A binder for this site has to solve two chemical problems at once. Much of the surface is a strand and its neighboring loops, whose exposed backbone offers hydrogen-bonding groups that are costly to bury without a partner. Around them lie greasy and aromatic side chains, a small alanine, and a few charges. The target is a SagB family peptide dehydrogenase from Heyndrickxia sporothermodurans, possibly only one domain of it. Every structure and every outcome described here was computed; none was measured in an assay.

Target sequence: MSKIHSRTDLTNNNLHNFVNNVESFHSTVFQKHKKIVKPTNLIYSNRKTSRDFNENKEIKEEDFEYILNNLYNSYPSAGGFYDVYSYLFINNVESYPSGIYHYNFSDEKPKCIYAGDIKAFVETANIQHEIINKSSFFILFCADTRRYIKKYGERGYRFLMLETGHISQNVINLSSSLNIGNFSCGGYLDNRYKDVLELNDYEIITHQLALGINII

The binder was a nanobody, a single antibody domain that reaches its target mainly through three variable loops, CDR1, CDR2 and CDR3. Residues in both chains are numbered sequentially along the sequences shown, not by an antibody scheme.

Starting nanobody sequence: QVQLQESGGGLVQPGGSLRLSCAASGFTFNDYVMGWFRQAPGKEREFVAASLSINGSTNYADSVKGRFTISTDNAKNTVYLQMNSLNSGDTAVYYCAAAPLGSLYVTRPENYQYWGQGTQVTVSS

A model of the two together, with the target as the first chain:
């Protein structure tokens, strides 16, 4: 496993410093960038971050499966490896009992690993657990690093992060077209997820994205 | 009461196929995880396959992936295990199991509440 990746994990040892940096940042001290508004791009006009999900509303089965069917569509992968895959943590999706599901591009349907309430675990693993627990489901992107590291060394870590970003943006665009809210949520404790999912040392978590129905 | 009855076991040559059936009564499939487990002599019961009939989600042990297929027929209240490309390592008593949805890890036999009597599958060269 790359030493660069292990230094970026949120752990019990560095969590306090991370939270203090985030909480001490004050946007009024740093001037926000004001851009000249350019001609409307229809693809980008629908995207905005959701922070208030309606926990009492489910995502319809057909919309959920449409997102999954296109989750790993049409993105570049370094070396052609395509070794990014996902765990789906489901709170409230039609026909999908709450639980943890494994999903990769070769799967027709997600594979249920755990069927049960996930909200207590989410509280132990996430700074922003209140937002995430109101989502309909969230995607935890994971990667097998072995081929990337073998071919590219530590630079393979950068390629994995870029590749996950491509996939995540596709999901954001898909959800926006369905009027499904999305929230990119990087404030998770890596070791909590690695333990509950029993990930190998060569597997890493690359990103987390919550999806749900906006209150309004 | 919940009852599970397996059938379809038998003797088969390596490379052959068998289809196991499990007739279920006393519950609605959509409220349960249906699973297949197997136990060879002197070994612990191991996970083979599971299905959530409500959405068609399936889970397979690595040792059987691509060779075995779990399916359900809700009208007959029956779960099947199609076993192809059998080898000697597949020799075992095969058990059908059911667990209500709730707090369960799908691959763990201790999380299943109901069990059939088992059916013997023997693969001999």
């Amino acid at each position: 496993m790359s030493k660069i990746h292990s230094r970026t994990d949120l752990t019990n040892n560095n969590l306090h410093n991370f939270v203090n940096n985030v909480e001490s940042f004050h946007s009024t001290v740093f001037q926000k960038h004001k851009k000249i508004v350019k001609p409307t791009n229809l693809i980008y006009s629908n995207r905005k971050t959701s922070r208030d999900f309606n926990e009492n509303k489910e995502i319809k089965e057909e919309d959920f499966e449409y997102i999954l069917n296109n989750l790993y569509n049409s993105y570049p992968s370094a070396g052609g490896f395509y070794d990014v895959y996902s765990y789906l943590f489901i709170n409230n999706v039609e026909s999908y009992p709450s639980g943890i599901y494994h999903y990769n591009f070769s799967d027709e349907k997600p594979k249920c690993i755990y069927a049960g309430d996930i909200k207590a675990f989410v509280e132990t693993a996430n700074i922003q657990h209140e937002i995430i627990n109101k989502s309909s489901f969230f995607i935890l992107f994971c990667a097998d690093t072995r081929r990337y590291i073998k071919k590219y060394g530590e630079r393979g870590y950068r390629f994995l992060m870029l590749e996950t970003g491509h996939i995540s943006q596709n999901v954001i665009n898909l959800s926006s077209s369905l009027n499904i809210g999305n929230f990119s949520c990087g404030g998770y404790l890596d070791n909590r997820y690695k333990d509950v999912l029993e990930l190998n040392d060569y597997e890493i978590i690359t990103h987390q994205l919550a999806l749900g129905i906006n209150i309004i | 009461q919940v009852q599970l009855q397996e059938s379809g076991g038998g003797l088969v040559q390596p490379g052959g196929s068998l289809r196991l059936s499990c007739a279920a009564s006393g519950f609605t499939f959509n409220d349960y995880v249906m699973g297949w487990f197997r136990q060879a002599p002197g070994k612990e019961r191991e996970f083979v396959a599971a299905s959530l009939s409500i959405n068609g989600s399936t889970n397979y042990a690595d040792s059987v992936k691509g060779r075995f297929t779990i399916s359900t027929d809700n009208a007959k209240n029956t779960v099947y295990l199609q076993m192809n490309s059998l080898n000697s390592g597949d020799t075992a008593v095969y058990y059908c199991a059911a667990a209500p949805l709730g707090s369960l890890y799908v691959t763990r036999p201790e999380n299943y509440q109901y069990w059939g009597q088992g059916t013997q599958v023997t693969v001999s060269s």

On the target, the central strand ran from Lys111 to Ala115, with Ile100 and Tyr101 on another strand. Loop residues Ser95 to Pro97, Lys109, Pro110, Gly116 and Glu198 bordered it, and Val196 came from a helix. In the starting model, the binder's CDR2 lay over the Ser95 to Pro97 loop and the strand's near end, while its CDR3 ran along Cys112 to Ala115. Each variant below was compared with the reference, meaning the best design up to that point, and replaced it only when predicted to be better.

The first variant carried Leu104 to Val, in the binder's CDR3. Leu104 paired backbone to backbone with the target's Ala115 and also rested its side chain against that residue. Leu104 to Val: a better binder, by prediction, and so the new reference. Val104 kept both the backbone pairing and the contact with Ala115. Valine is smaller than leucine, but the listed contacts were unchanged and don't explain the gain.

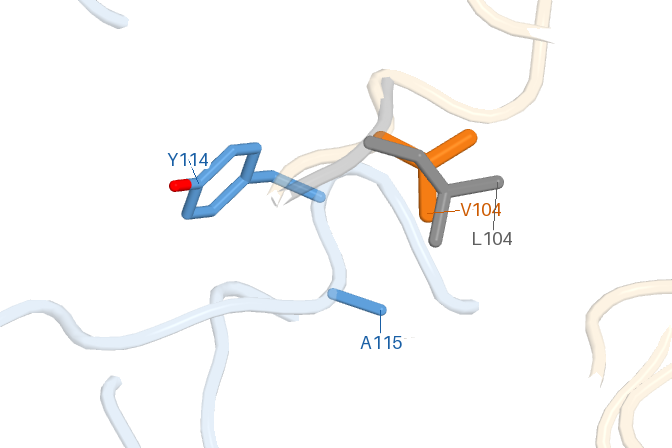
Leu104 to Val beside the target's Tyr114 and Ala115, with the old side chain in gray, the new one in orange and the target's residues in blue. Throughout, dashed lines are the polar contacts of just the one model drawn; the description keeps to bonds found in a majority of the models.

Next came Ile54 to Asp, in CDR2. Ile54 nestled against the target's Ser95 and Pro97, an apolar side chain beside a largely apolar proline. The consequences of this substitution for binding were computed as well: predicted binding worsened, by a wide margin, and the reference stayed as it was. Asp54 kept no lasting contact with the target. Nearby, the binder's Asn55 lost its contact with Tyr96, and Leu101 lost its contact with Pro97. A likely reason is that a charged carboxylate is a poor substitute for a greasy side chain next to proline.

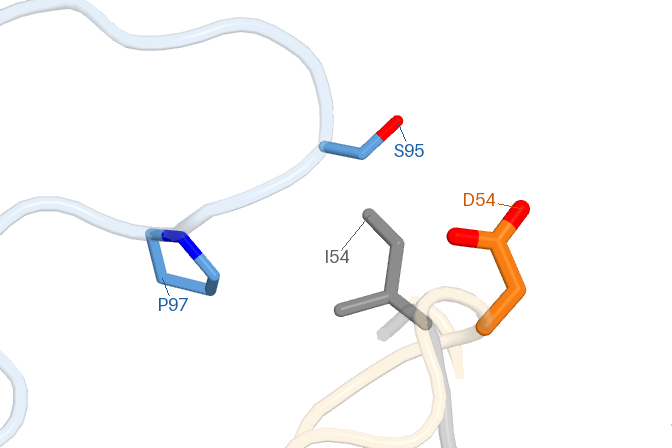
Ile54 to Asp, shown with the target's Ser95 and Pro97.

Ser57 to Tyr followed, also in CDR2. The small Ser57 side chain hydrogen-bonded to the target's backbone at both Pro110 and Cys112. The predicted interface of this variant was likely much worse than that of the reference, which was retained. The model did not settle on a trustworthy placement for Tyr57, so its contacts can't be read. Tyrosine is far larger than serine, and the likeliest problem is a lack of room for the ring where a small hydroxyl had fitted.

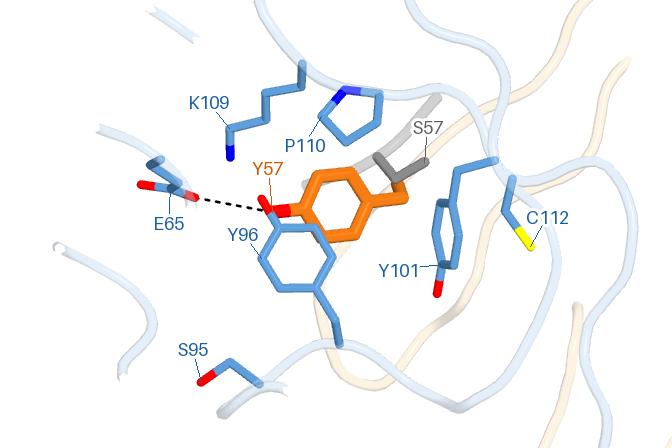
Ser57 to Tyr, shown with the target's Glu65, Ser95, Tyr96, Tyr101, Lys109, Pro110 and Cys112.

Tyr105 to Ser moved attention back to CDR3. Tyr105 lay against the target's Tyr114, one aromatic residue against another. Tyr105 to Ser, binder against the target: a large predicted regression from the reference, and the substitution was dropped. Ser105 only grazed Ile113 and Tyr114. Serine has no ring and little surface, so the probable cause is the loss of the aromatic contact.

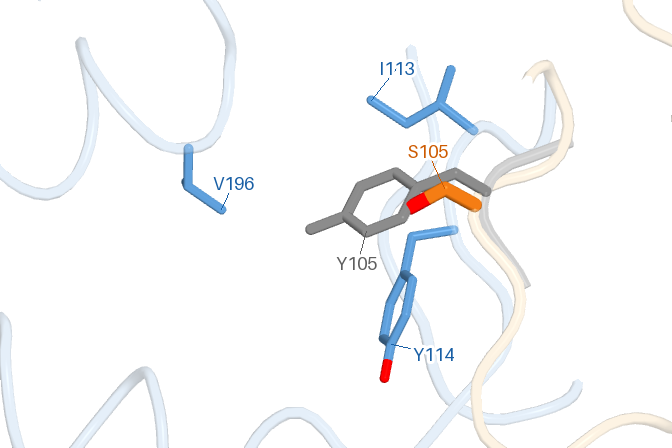
Tyr105 to Ser, shown with the target's Ile113, Tyr114 and Val196.

The following variant combined two substitutions, Asn59 to Lys in CDR2 and Val104 to Tyr in CDR3. Asn59 rested on the target's Lys111 while its side chain hydrogen-bonded to the backbone of Cys112. Val104 had the backbone pairing and side-chain contact with Ala115 already described. Asn59 to Lys with Val104 to Tyr: a much worse binder, as predicted, so neither was carried forward. Neither new residue had a reliable modelled position. Lys59 would bring a positive charge toward Lys111, and Tyr104 would add bulk near Ala115; either might have done the harm, and the pair can't be separated.

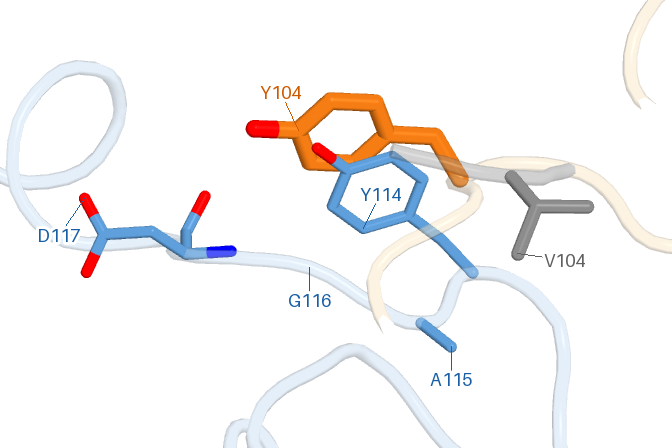
Val104 to Tyr laid onto the earlier design's pose, shown with the target's Tyr114, Ala115, Gly116 and Asp117.

Another pair was Gly56 to Asp in CDR2 and Ser103 to Gly in CDR3. Gly56 made only slight contact with the target's Lys109, and Ser103 paired backbone to backbone with Ala115. With both substitutions in place, predicted binding held at about the level of the reference, which was left unchanged. Asp56 still made only slight contact with Lys109, and Gly103 kept the backbone pairing. That pairing does not need a side chain, which may be why losing serine's hydroxyl cost little, though two small opposing effects could also have cancelled.

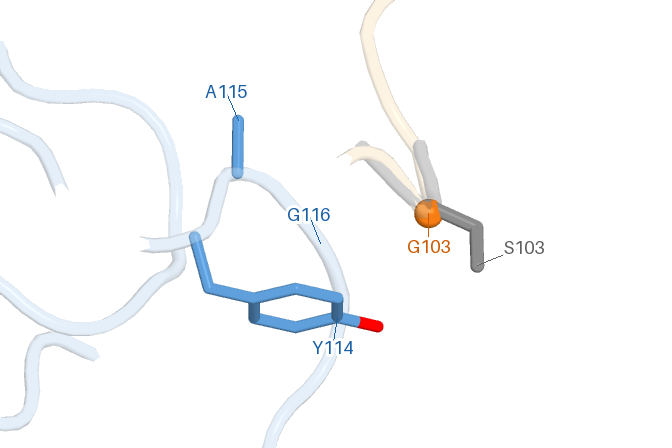
Ser103 to Gly, shown with the target's Tyr114, Ala115 and Gly116.

Tyr105 to Trp returned to a position already tested. In the reference, Tyr105 still lay against the target's Tyr114. The predicted interface of this variant was likely better than that of the reference, and Trp105 was carried forward. The new side chain touched Ile113 and Val196 as well as Tyr114. Tryptophan's larger aromatic surface probably let it cover these apolar neighbors without giving up the tyrosine.

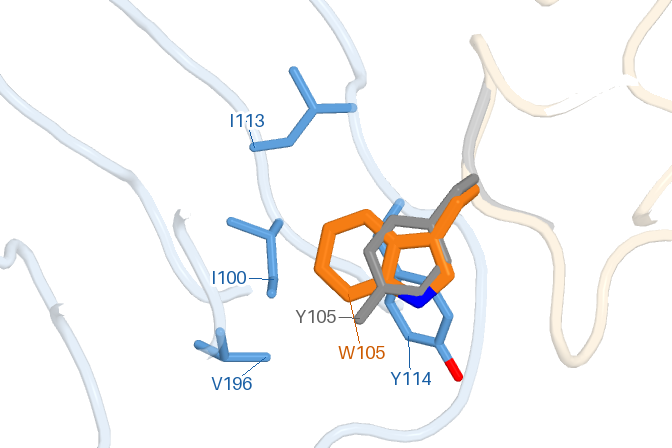
Tyr105 to Trp, shown with the target's Ile100, Ile113, Tyr114 and Val196.

Asn59 to Tyr then tested CDR2 position 59 on its own. Asn59 rested on the target's Lys111 and held its side-chain hydrogen bond to the backbone of Cys112. Asn59 to Tyr, binder against the target: a predicted regression from the reference, plain but not among the largest, and it was not kept. Tyr59 touched Lys111 and Ile113, and the binder's Trp105 gained a contact with Ile100, but the hydrogen bond to Cys112 was gone. The added packing apparently did not repay that loss.

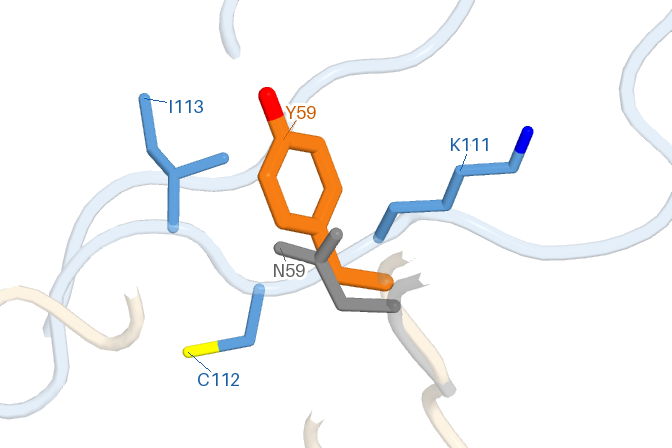
Asn59 to Tyr, shown with the target's Lys111, Cys112 and Ile113.

Two neighbors in CDR3 changed together in the next variant, Leu101 to Phe and Gly102 to Asp. Leu101 sat against the target's Pro97, and Gly102 brushed the stretch from Tyr114 to Asp117. Leu101 to Phe with Gly102 to Asp: a better binder, according to the prediction, and both entered the reference. Phe101 reached Ala115 as well as Pro97, Asp102 lightly met Ala115 and Gly116, and the binder's Ser103 gained a hydrogen bond to Tyr114. Phenylalanine's broader apolar surface may have helped, but the two substitutions arrived together and the credit can't be divided.

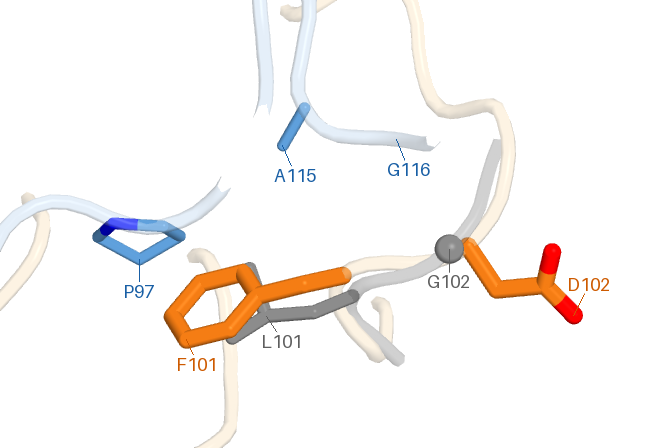
Leu101 to Phe and Gly102 to Asp, shown with the target's Pro97, Ala115 and Gly116.

Asn55 to Asp came next, in CDR2. Asn55 was a busy residue: its side chain hydrogen-bonded to the backbone of the target's Ser95, its own backbone hydrogen-bonded to Lys109, and it rested on Tyr96. The computed consequence of this substitution was that binding worsened greatly, and the reference stood. Asp55 touched Pro97 instead, with all of the old contacts gone. Around it, Leu52 lost Pro97, Ile54 lost Ser95, and Ser57 lost its bond to the backbone of Pro110; Trp105 gained Ile100. Asparagine and aspartate are nearly the same size, so the swap of a neutral amide for a negative charge is the likely culprit.

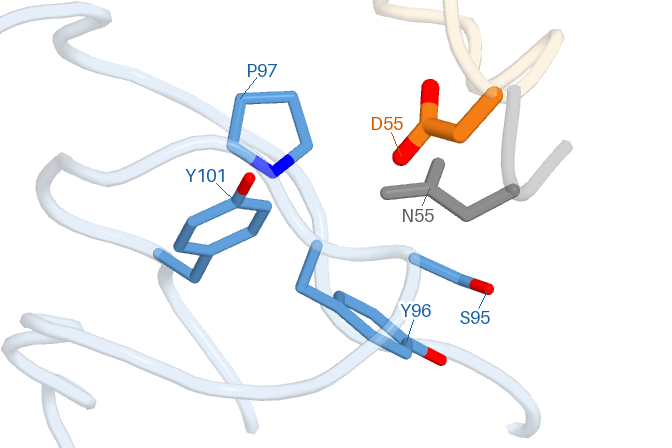
Asn55 to Asp, shown with the target's Ser95, Tyr96, Pro97 and Tyr101.

Trp105 to His brought a third replacement to position 105. Trp105 covered the target's Ile113, Tyr114 and Val196. The predicted interface was likely much worse than that of the reference, so tryptophan remained. No dependable position emerged for His105, which leaves its contacts unknown. Histidine's ring is smaller and more polar than tryptophan's, and so probably suits this apolar patch less well.

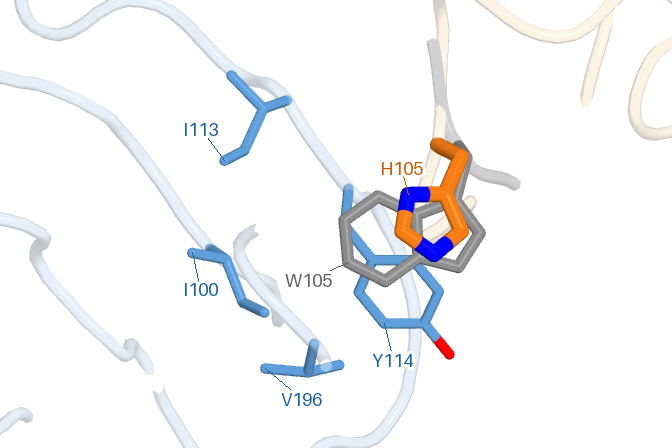
Trp105 to His laid onto the earlier design's pose, shown with the target's Ile100, Ile113, Tyr114 and Val196.

Val104 to Leu restored the original residue at position 104, now among different neighbors. Val104 paired with the target's Ala115 through its backbone and rested against it. Val104 to Leu, binder against the target: essentially no predicted change from the reference, which was kept. Leu104 held the backbone pairing but not the side-chain contact. Ser103 also lost its bond to Tyr114, Trp105 its contact with Ile113, and the binder's Arg108 its salt bridge with Glu198. Those losses would suggest a weaker interface, and the contacts don't explain why the prediction held level.

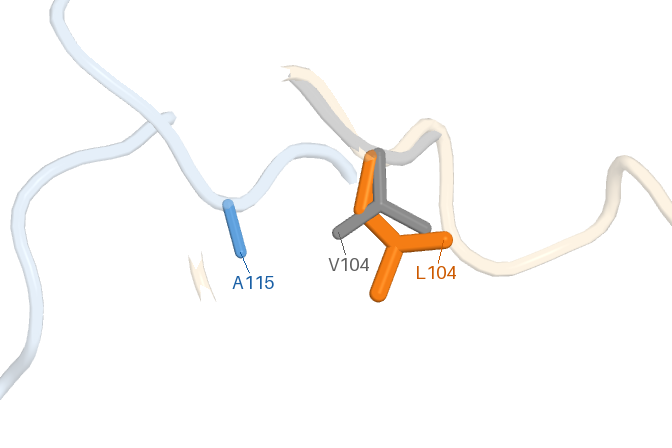
Val104 to Leu, shown with the target's Ala115.

Asp102 to Asn then altered one of the paired CDR3 residues alone. Asp102 lightly met the target's Ala115 and Gly116. Asp102 to Asn: no real change in binding, by prediction, and aspartate stayed. Asn102 brushed Ala115 only. Because asparagine is similar in size but neutral, a negative charge here seems to matter little.

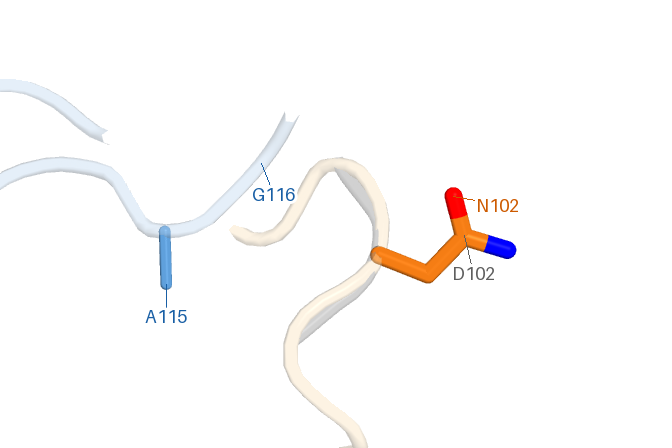
Asp102 to Asn, shown with the target's Ala115 and Gly116.

Val33 to Leu was a substitution in CDR1, at the margin of the interface. Val33 made a faint contact with the target's Ala115. The consequence computed for this variant was that binding held about level, and the reference was unchanged. Leu33 had no lasting contact, and Val104 no longer rested on Ala115, though its backbone pairing was not among the losses. Both residues are apolar and the original contact was faint, so there was probably little to gain or lose.

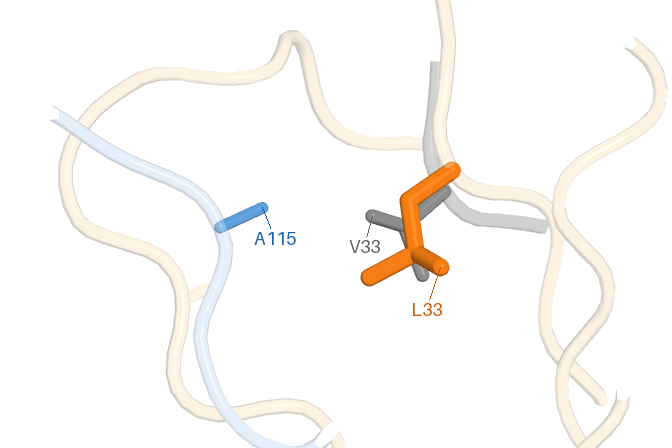
Val33 to Leu, shown with the target's Ala115.

Ile54 to Tyr revisited CDR2 position 54. Ile54 rested on the target's Ser95 and Pro97. The predicted interface of this variant was likely much worse than that of the reference, and isoleucine was retained. Tyr54 kept Ser95 but lost Pro97, and Asn55 lost its contact with Tyr96, while Trp105 gained Ile100. Tyrosine is bulkier than isoleucine and carries a polar hydroxyl, so it probably fitted poorly beside the proline.

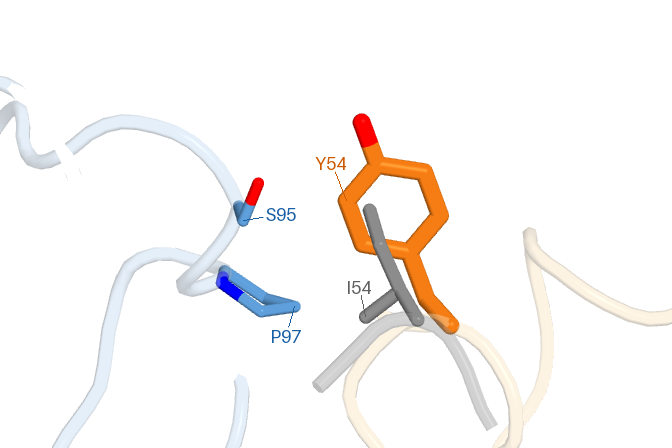
Ile54 to Tyr, shown with the target's Ser95 and Pro97.

The overall best design was therefore the one carrying Leu101 to Phe, Gly102 to Asp, Leu104 to Val and Tyr105 to Trp. It was predicted to be much better than the starting nanobody, with a confidently modelled interface.

Final nanobody sequence: QVQLQESGGGLVQPGGSLRLSCAASGFTFNDYVMGWFRQAPGKEREFVAASLSINGSTNYADSVKGRFTISTDNAKNTVYLQMNSLNSGDTAVYYCAAAPFDSVWVTRPENYQYWGQGTQVTVSS

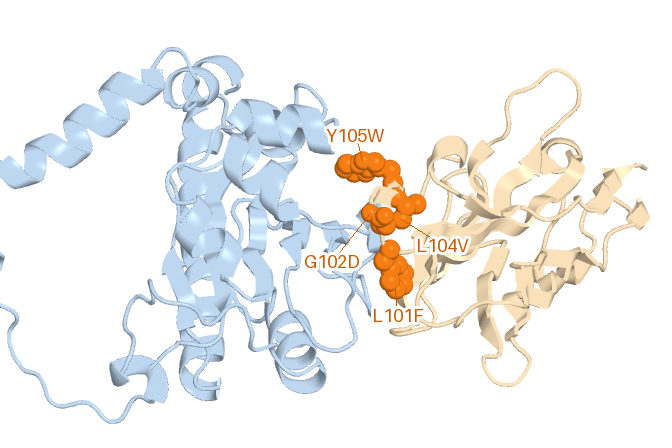
The whole final complex, with the target in pale blue, the binder in pale orange, and the side chains that differ from the start as orange spheres.

Taken together, the predictions favor a binder that meets this strand with backbone pairing from CDR3 and covers its greasy neighbors with well-matched side chains. Position 105 carries much of that work and favors a large aromatic: tryptophan was predicted better than tyrosine, while serine and histidine fared far worse. Position 101 seems to favor a broad apolar residue against Pro97 and Ala115, though phenylalanine was only tested alongside the change at 102, where aspartate and asparagine came out alike. At 104, a modest apolar side chain suffices; valine was favored over leucine at first, but the two were level later.

In CDR2, the predictions favor keeping what was there. Position 54 wants isoleucine beside Ser95 and Pro97, not a charge or a bulky tyrosine. Position 55 wants asparagine's neutral amide, position 57 a small serine that can bond to the backbone of Pro110 and Cys112, and position 59 an asparagine that bonds to the backbone of Cys112. What to avoid follows from this: trading a side chain that satisfies the target's backbone for extra bulk, or placing a charge where a neutral or greasy side chain already fits. Positions that only graze the target, such as 33 and 102, appear more forgiving and offer less to gain.